An antibody Fv against the helical surface of RimP

A proline set within a helix was the landmark of this site on ribosome maturation factor RimP from Leuconostoc citreum. In the starting complex, both chains of an antibody Fv met over its nonpolar ring. Every structure and binding effect described here was computed rather than measured.

The target sequence was: MANKVAQEISTLIEPLINAQQLLLWDVSYTKEGGQKVLRILIDKRNHEFITMDDITTFTQAVNELLDTIEPDPIPEAYMLDISSPGADRPLIRPWHYEWAKASGENILVAFFVAKNGQKKWQGKIETIDDKGITLTTSSETIVCTFDEIAKAVLDTQF

The starting Fv was: VH: QVQLQQSGPRLVRPSQTLSLTCAISGDSLTNLLALWNWIRQSPSRGLEWLGYTAVGKRQVNDYAVSVKSRITVNPDTSRNQFTLQLNSVTPEDTALYYCARYDARYSLDYWGQGTLVTVSS VL: QSALTQPASVSGSPGQSITISCTGTSSLIGNNLGISWYQQHPDKAPKVLLYYVDERRSGVSSRFSGSKSGNTASLTISGLQAEDQADYHCSSFGTEDGTVFGGGTKLTVL

The two are predicted to dock like this:
């Protein structure tokens, strides 16, 4: 249900993403605090800094699209949130892990089931393939599949 | 009503530059929902997307891999038009060339009238 | 050799229904809603019939309908008429920028 709306919106906004040479990080449609939220996370391509002007211009285009397209893809009340991923950048798609590896930063990974006695690990991505990742931590190397990962975020160190 | 009017020479010699212009009326080149495209058509390849320009705060372009080394699409906001330049043409570039608007809501909803360009010596 | 495959030709008699297929990948068709169909009469520019798989452009007859199943999109024309004789092109807005076209289908009305 929510995934269907997110997929539909992702397709609809792709021309706008391309027109501004942005990177579409994620689209989600979920209930938060008693209301439906359409969240669109965007970034600049090539690890460049996204600006408030980038977000404002994109938001104007998305509002015009959603306000004028028929049929209305979301025929219910909801909140629109367009922003950058932020410091706790979520890694949801396999290509997000490639992006994270290229950044050189650590990631924080939480597993559904404990690995070697712990559910949460911090480390650098060593390898990535179509099935999962190898994570090098301070104490050991963890090999896991994407299906085993409950949550992963970029862990930017100061 | 949106209209796209094409102009430019119909005969180009090999190794020269093909240059076409598309004038827009009823819309603005700076429309936030629009990509401004060049597309060509030939019996052997059918419809072939060449590239687009989009104009907001800055100019954004994207080109098909097959022509990326030879193509430039330039917007002219003061005249509300955009141009195609295709360098180093060969007889294989002989085709019917169209400009078209890709609107995020309606896809390629307005097309120019087409210009048949022959590349021959 | 297009990334979107259409039959080269299709024919039908007045009053019949015909279907034109457009087959691609999951990224171009299966998981993509940016699918559109164009009608092109001889010596004319293409004209958009459908967008978003099955939404008709204003002024397009309800005899034209679209659908998608798996990695195949379909254009169906019911109550075939002589003026439907034209070329039909499917298209997908690709995830790697720009527009991808099918090879086109010539419809002959017999």
């Amino acid at each position: 249900m929510a995934n269907k709306v997110a997929q539909e919106i992702s397709t609809l906004i792709e021309p706008l993403i391309n027109a501004q040479q942005l990177l579409l990080w994620d689209v989600s449609y979920t209930k938060e605090g008693g209301q439906k939220v359409l969240r669109i996370l965007i970034d600049k391509r090539n690890h460049e800094f996204i600006t408030m002007d980038d977000i404002t211009t994109f938001t104007q285009a998305v509002n015009e699209l959603l306000d004028t397209i028929e049929p209305d893809p979301i025929p219910e009340a909801y909140m629109l949130d367009i922003s950058s991923p932020g410091a706790d950048r979520p890694l949801i798609r396999p290509w997000h892990y490639e992006w994270a590896k290229a950044s050189g930063e650590n990631i924080l990974v939480a597993f559904f089931v404990a690995k070697n006695g712990q559910k949460k690990w911090q480390g650098k991505i060593e390898t990535i393939d179509d099935k999962g990742i190898t994570l090098t931590t301070s104490s050991e190397t963890i090999v896991c599949t994407f299906d085993e990962i409950a949550k992963a975020v970029l862990d930017t160190q100061f | 009503q949106v209209q796209l009017q094409q102009s430019g020479p119909r005969l180009v010699r090999p190794s020269q530059t093909l240059s076409l212009t598309c004038a827009i009326s009823g819309d603005s080149l700076t429309n936030l929902l629009a990509l401004w495209n060049w597309i060509r058509q030939s019996p052997s390849r059918g419809l072939e997307w060449l590239g687009y320009t989009a104009v907001g705060k800055r100019q954004v372009n994207d080109y098909a891999v097959s022509v990326k080394s030879r193509i430039t699409v330039n917007p002219d906001t003061s005249r509300n038009q955009f141009t195609l330049q295709l360098n180093s043409v060969t007889p294989e570039d002989t085709a019917l060339y169209y400009c078209a608007r890709y609107d995020a809501r309606y896809s390629l909803d307005y097309w120019g009238q087409g210009t048949l360009v022959t590349v021959s010596s | 050799q297009s990334a979107l495959t259409q039959p080269a030709s299709v024919s039908g008699s007045p009053g019949q229904s015909i279907t034109i297929s457009c087959t691609g990948t999951s990224s171009l068709i299966g998981n993509n809603l940016g699918i559109s169909w164009y009608q092109q009469h001889p010596d004319k520019a293409p004209k958009v019939l459908l967008y978003y798989v099955d939404e008709r452009r204003s002024g397009v007859s309800s005899r034209f309908s679209g659908s998608k199943s798996g990695n195949t999109a379909s254009l169906t024309i019911s109550g075939l008429q002589a003026e439907d004789q034209a070329d039909y092109h499917c298209s997908s807005f690709g995830t790697e920028d720009g527009t991808v076209f099918g090879g086109g289908t010539k419809l002959t009305v017999l």

Residues are numbered sequentially along each chain, not by an antibody convention. The proline, target P15, lay against heavy-chain Y102 and A104 and light-chain F93. The antibody also covered a second helical stretch, from target D53 to T68. Each step made one mutation in the best design so far.

In the first step, the light-chain G34→V mutant was predicted to bind far less avidly than the starting design. This CDR-H3-independent change lay in CDR-L1, where the glycine had only grazed target T11. With valine, no reliable binding arrangement emerged. A branched side chain may have lacked room, or the loop may have needed the backbone freedom of glycine, which was kept.

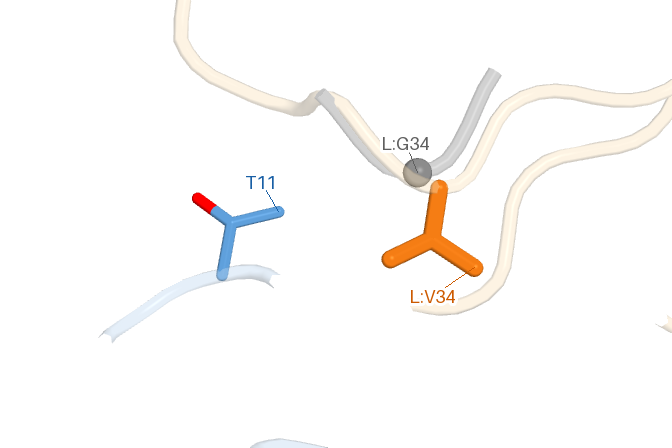
Light-chain G34→V beside target T11, with the old residue in gray, the new one in orange and the target's residues in blue. Only one of the repeated predictions is pictured each time, with dashes for its possible hydrogen bonds; the description keeps to bonds found in a majority of the models.

Light-chain F93→M yielded a binder that was expected to grip the target less firmly than the starting design. From CDR-L3, the phenylalanine had rested against target E14, P15 and N18, whereas the methionine variant could not be placed with confidence. Aromatic rings stack well on proline, and a flexible, nonaromatic side chain was probably a poor substitute.

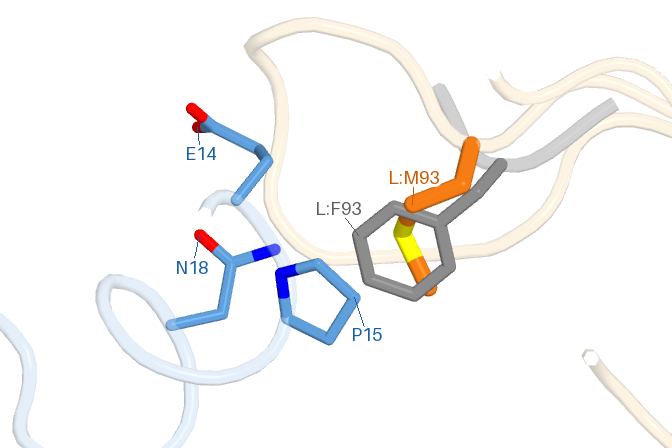
Light-chain F93→M with target E14, P15 and N18.

Engineered into the starting design, the light-chain F93→V mutation greatly loosened predicted binding. No dependable model showed what became of the contacts with target E14, P15 and N18. Valine fared worse than methionine, which suggested that reach mattered here as well as hydrophobicity. Phenylalanine stayed.

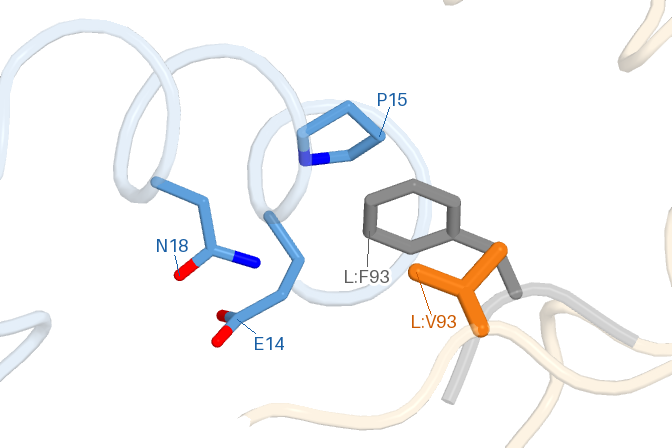
Light-chain F93→V with target E14, P15 and N18.

The light-chain Y52→F mutant was predicted to bind about as well as the starting design. The CDR-L2 tyrosine had leaned on target L12, and phenylalanine touched both L12 and T11. The ring seemed to do the work against this leucine, with little help from the hydroxyl. The mutation was not carried forward.

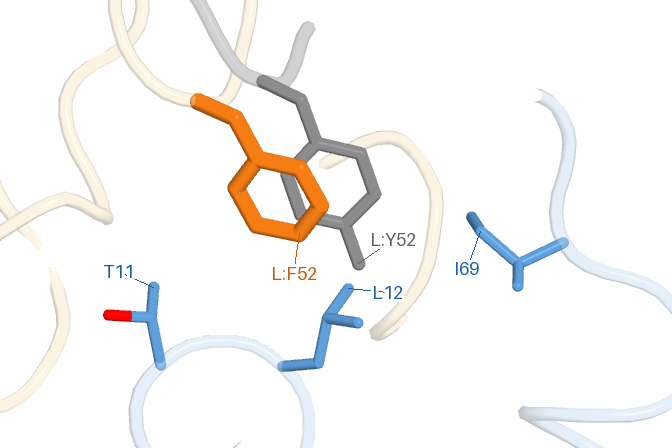
Light-chain Y52→F with target T11, L12 and I69.

Light-chain G94→T gave a binder that was computed to grip more firmly than the starting design. This CDR-L3 glycine had skimmed target N18, and threonine only brushed E14 and N18. The neighboring light-chain T95, however, now settled against target N18 and formed a hydrogen bond with it. Threonine may have restrained the loop so that its neighbor met the helix more effectively. This variant became the best design so far.

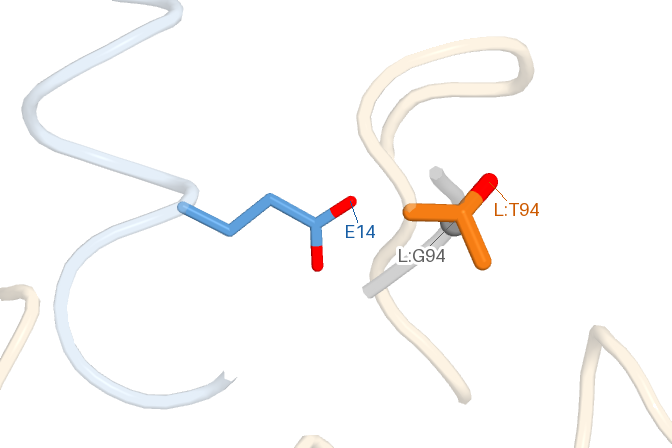
Light-chain G94→T beside target E14.

Introduced into that design, the heavy-chain L32→G mutation sharply weakened modelled binding. The CDR-H1 leucine had covered target Q60 and A61, and without it the Fv found no convincing position. Glycine offered nothing to bury against the helix and may also have made the loop more mobile. Leucine was retained.

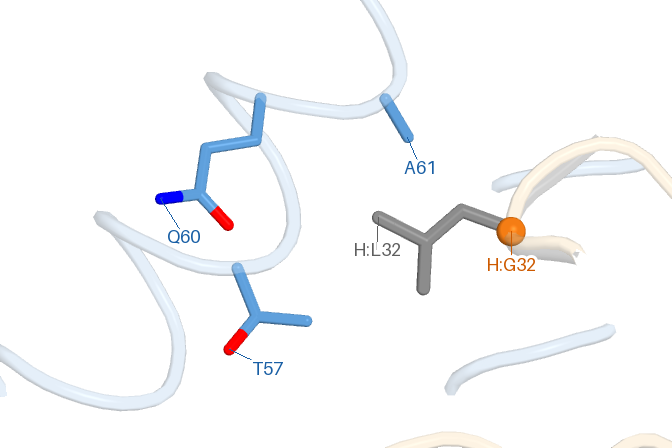
Heavy-chain L32→G with target T57, Q60 and A61.

The heavy-chain Y106→L mutant was expected to bind much less avidly than the best design so far. The CDR-H3 tyrosine had made only glancing contact with target T68, yet the leucine variant gave no trustworthy complex. So slight a contact did not explain the loss. The ring, which was kept, may have supported the antibody's own loops.

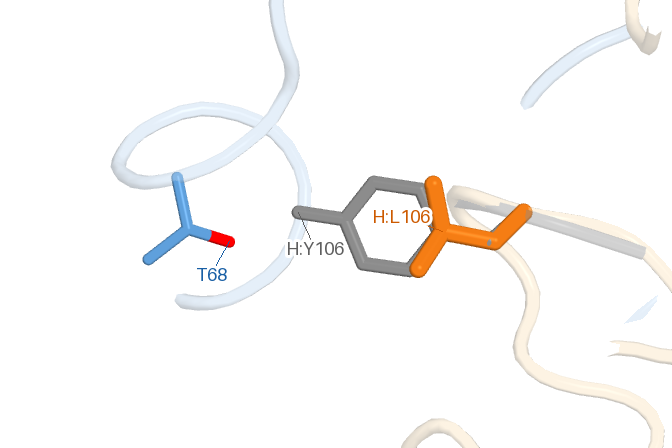
Heavy-chain Y106→L beside target T68.

Heavy-chain R105→N yielded a binder with a far weaker predicted grip than the best design so far. Extending from CDR-H3, the arginine had lain along target L65, T68 and I69 and hydrogen-bonded to T68. The variant's placement was uncertain. Asparagine can form hydrogen bonds too, but it was probably too short to cover these largely nonpolar neighbors.

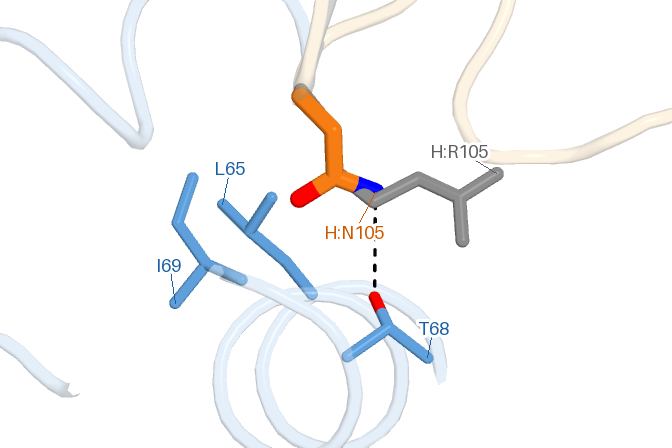
Heavy-chain R105→N with target L65, T68 and I69.

Built into the best design so far, the heavy-chain L35→H mutation greatly loosened computed binding. In that design the CDR-H1 leucine had fitted against target P15 and A19. Histidine lost A19 and scarcely reached P15. A flat, polar ring apparently suited these two small nonpolar residues poorly, and leucine remained.

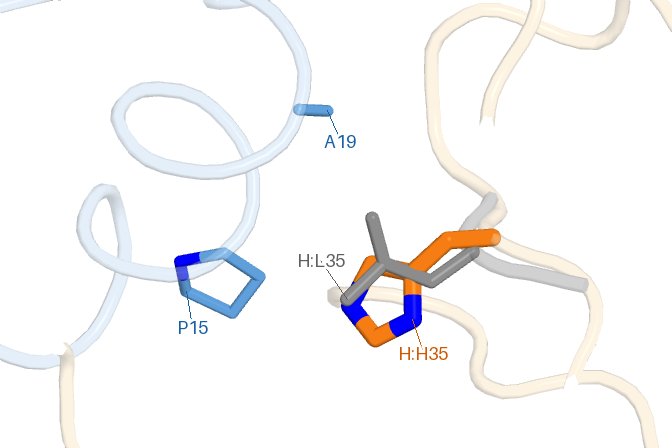
Heavy-chain L35→H with target P15 and A19.

The heavy-chain R105→F mutant was predicted to bind far less avidly than the best design so far. No well-defined arrangement replaced the arginine's contacts with target L65, T68 and I69. Nonpolar bulk alone seemed insufficient, perhaps because a rigid ring could neither follow the surface as arginine had nor donate a hydrogen bond to T68.

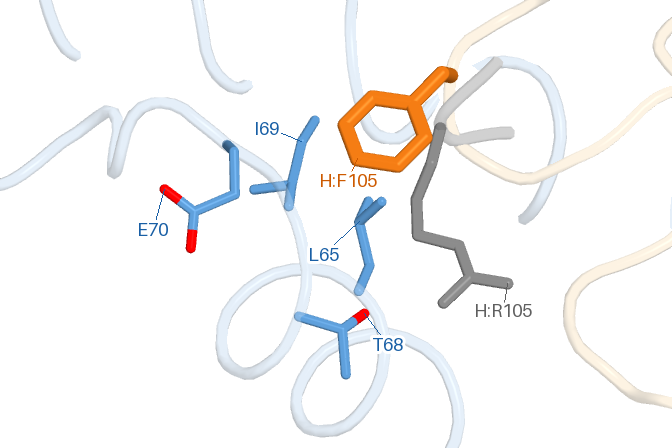
Heavy-chain R105→F, overlaid on the earlier design's pose, with target L65, T68, I69 and E70.

Heavy-chain A54→L produced a binder that was expected to hold the target much less firmly than the best design so far. The CDR-H2 alanine had sat against target A19, and the leucine variant had no reliable bound position. Two alanines allow a close approach, so the larger side chain probably crowded the helix. Alanine was kept.

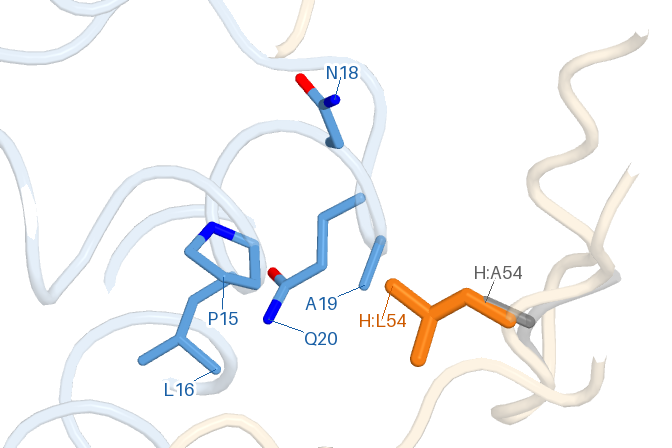
Heavy-chain A54→L, overlaid on the earlier design's pose, with target P15, L16, N18, A19 and Q20.

Engineered into the best design so far, the heavy-chain R58→K mutation roughly preserved predicted binding. The CDR-H2 arginine had donated a hydrogen bond to the backbone of target Q20 while lying near the similarly charged K44. Lysine lost that bond and remained near target K44, suggesting that the bond contributed little. Arginine stayed in place.

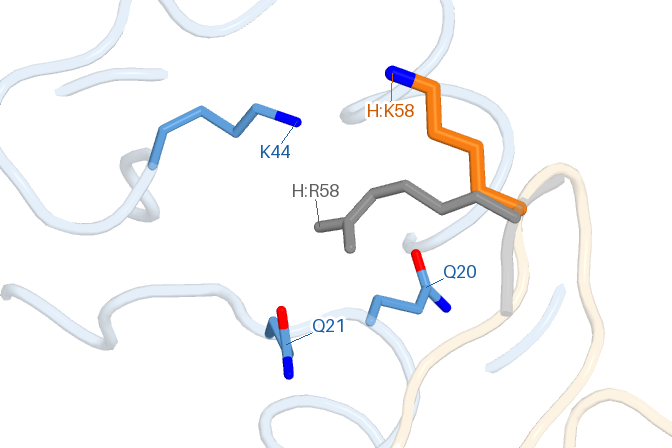
Heavy-chain R58→K with target Q20, Q21 and K44.

The heavy-chain R105→E mutant was computed to bind much less avidly than the best design so far. Where arginine had spanned target L65, T68 and I69, glutamate left the complex ill defined. Nearby acidic target residues may have repelled it, but neutral asparagine and phenylalanine had also fared badly. The likelier common cause was the loss of arginine's combination of length, positive charge and hydrogen bonding. None of these replacements was adopted.

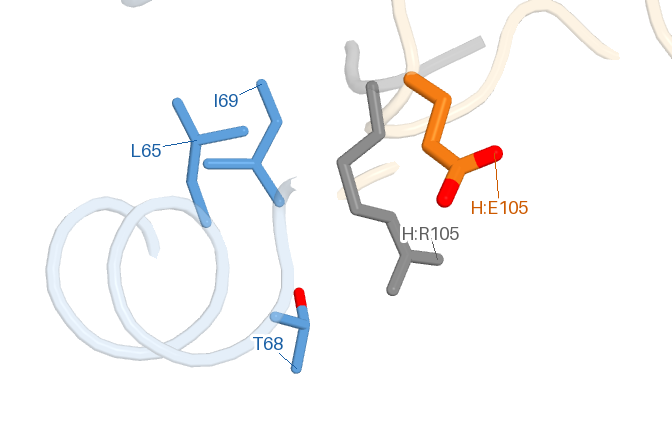
Heavy-chain R105→E, overlaid on the earlier design's pose, with target L65, T68 and I69.

Heavy-chain K57→L yielded a binder that was predicted to grip more firmly than the best design so far. The CDR-H2 lysine had formed a salt bridge with target D53, whereas leucine nestled against D53, D54 and T57. Heavy-chain R58 gained a salt bridge with target D54, and heavy-chain A104 gained contact with target L16. The loop thus kept an ion pair with this acidic patch while adding packing, which plausibly outweighed the lost bridge. The mutation was carried forward alongside light-chain T94.

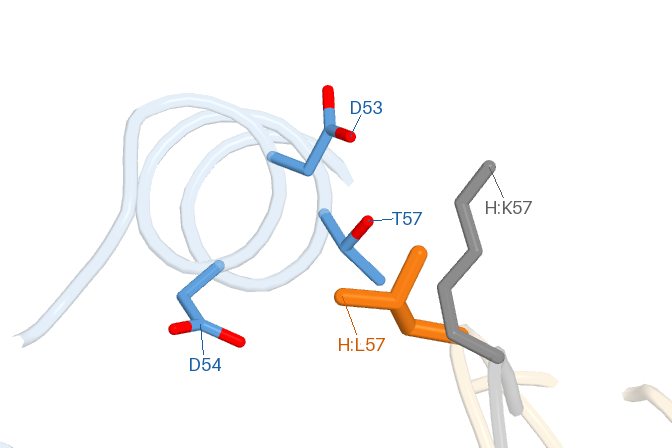
Heavy-chain K57→L with target D53, D54 and T57.

Added to this new best design, the heavy-chain G56→V mutation left modelled binding about the same. The CDR-H2 glycine had made no consistent contact with the target, and valine reached target Q20. Touching a flexible, polar side chain may have been worth little, and the mutation was set aside.

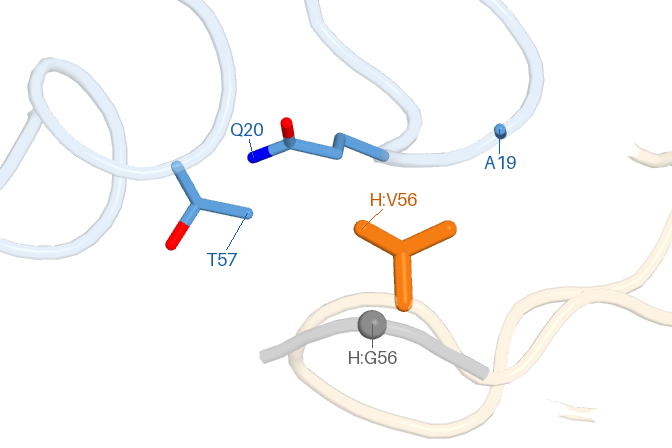
Heavy-chain G56→V with target A19, Q20 and T57.

The light-chain E55→F mutant was expected to bind much as the best design so far did. At this CDR-L2 position, glutamate and phenylalanine both rested on P71 in a target loop. That such different side chains served equally implied an undemanding contact. Glutamate was retained.

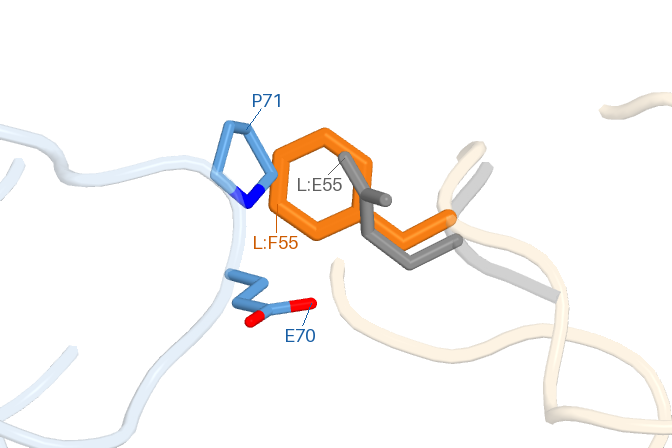
Light-chain E55→F with target E70 and P71.

Heavy-chain L33→W gave a binder whose computed grip was far weaker than that of the best design so far. The CDR-H1 leucine had sat among target L16, A61, E64 and L65, bridging the two helical stretches. The tryptophan variant could not be positioned reliably, probably because its double ring was too large for that space. Leucine stayed.

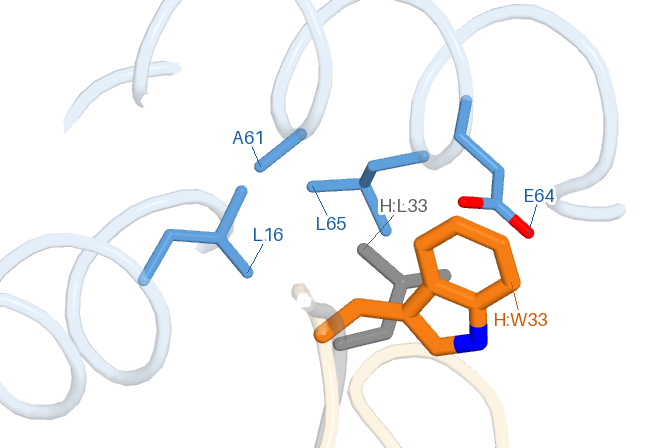
Heavy-chain L33→W, overlaid on the earlier design's pose, with target L16, A61, E64 and L65.

The best design overall combined light-chain G94→T with heavy-chain K57→L. It was predicted to bind far better than the starting Fv, although its interface was modelled with only moderate confidence.

Its sequence was: VH: QVQLQQSGPRLVRPSQTLSLTCAISGDSLTNLLALWNWIRQSPSRGLEWLGYTAVGLRQVNDYAVSVKSRITVNPDTSRNQFTLQLNSVTPEDTALYYCARYDARYSLDYWGQGTLVTVSS VL: QSALTQPASVSGSPGQSITISCTGTSSLIGNNLGISWYQQHPDKAPKVLLYYVDERRSGVSSRFSGSKSGNTASLTISGLQAEDQADYHCSSFTTEDGTVFGGGTKLTVL

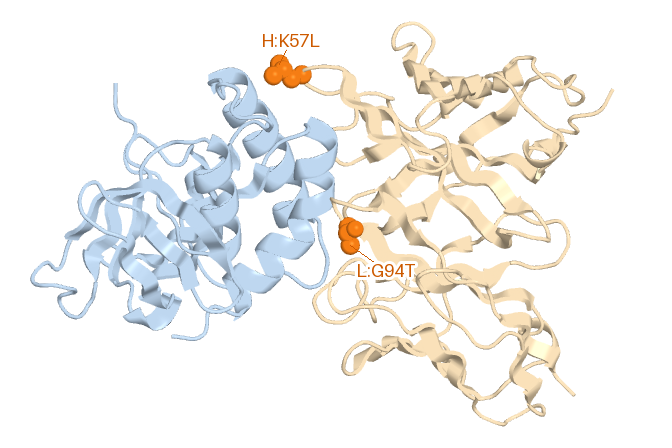
The whole final complex, with the target in pale blue, the binder in pale orange and the side chains that differ from the start as orange spheres.

Along the target helix bearing P15 and A19, the predictions favored closely fitted nonpolar residues: an aromatic ring at light-chain 93, leucine at heavy-chain 35 and a small alanine at heavy-chain 54. Against the second helical stretch they favored leucines at heavy-chain 32, 33 and 57, with arginine at heavy-chain 105 providing both packing and a hydrogen bond to target T68. Residues with little direct contact also counted, namely glycine at light-chain 34, threonine at light-chain 94 and tyrosine at heavy-chain 106.

Light-chain 52 and 55 and heavy-chain 56 and 58 tolerated the replacements tried, without predicted gain. The changes to avoid, by these predictions, were added bulk at heavy-chain 33 and 54 or light-chain 34, a polar ring at heavy-chain 35, loss of the side chain at heavy-chain 32, loss of the rings at light-chain 93 and heavy-chain 106, and a shorter, aromatic or acidic substitute for heavy-chain R105.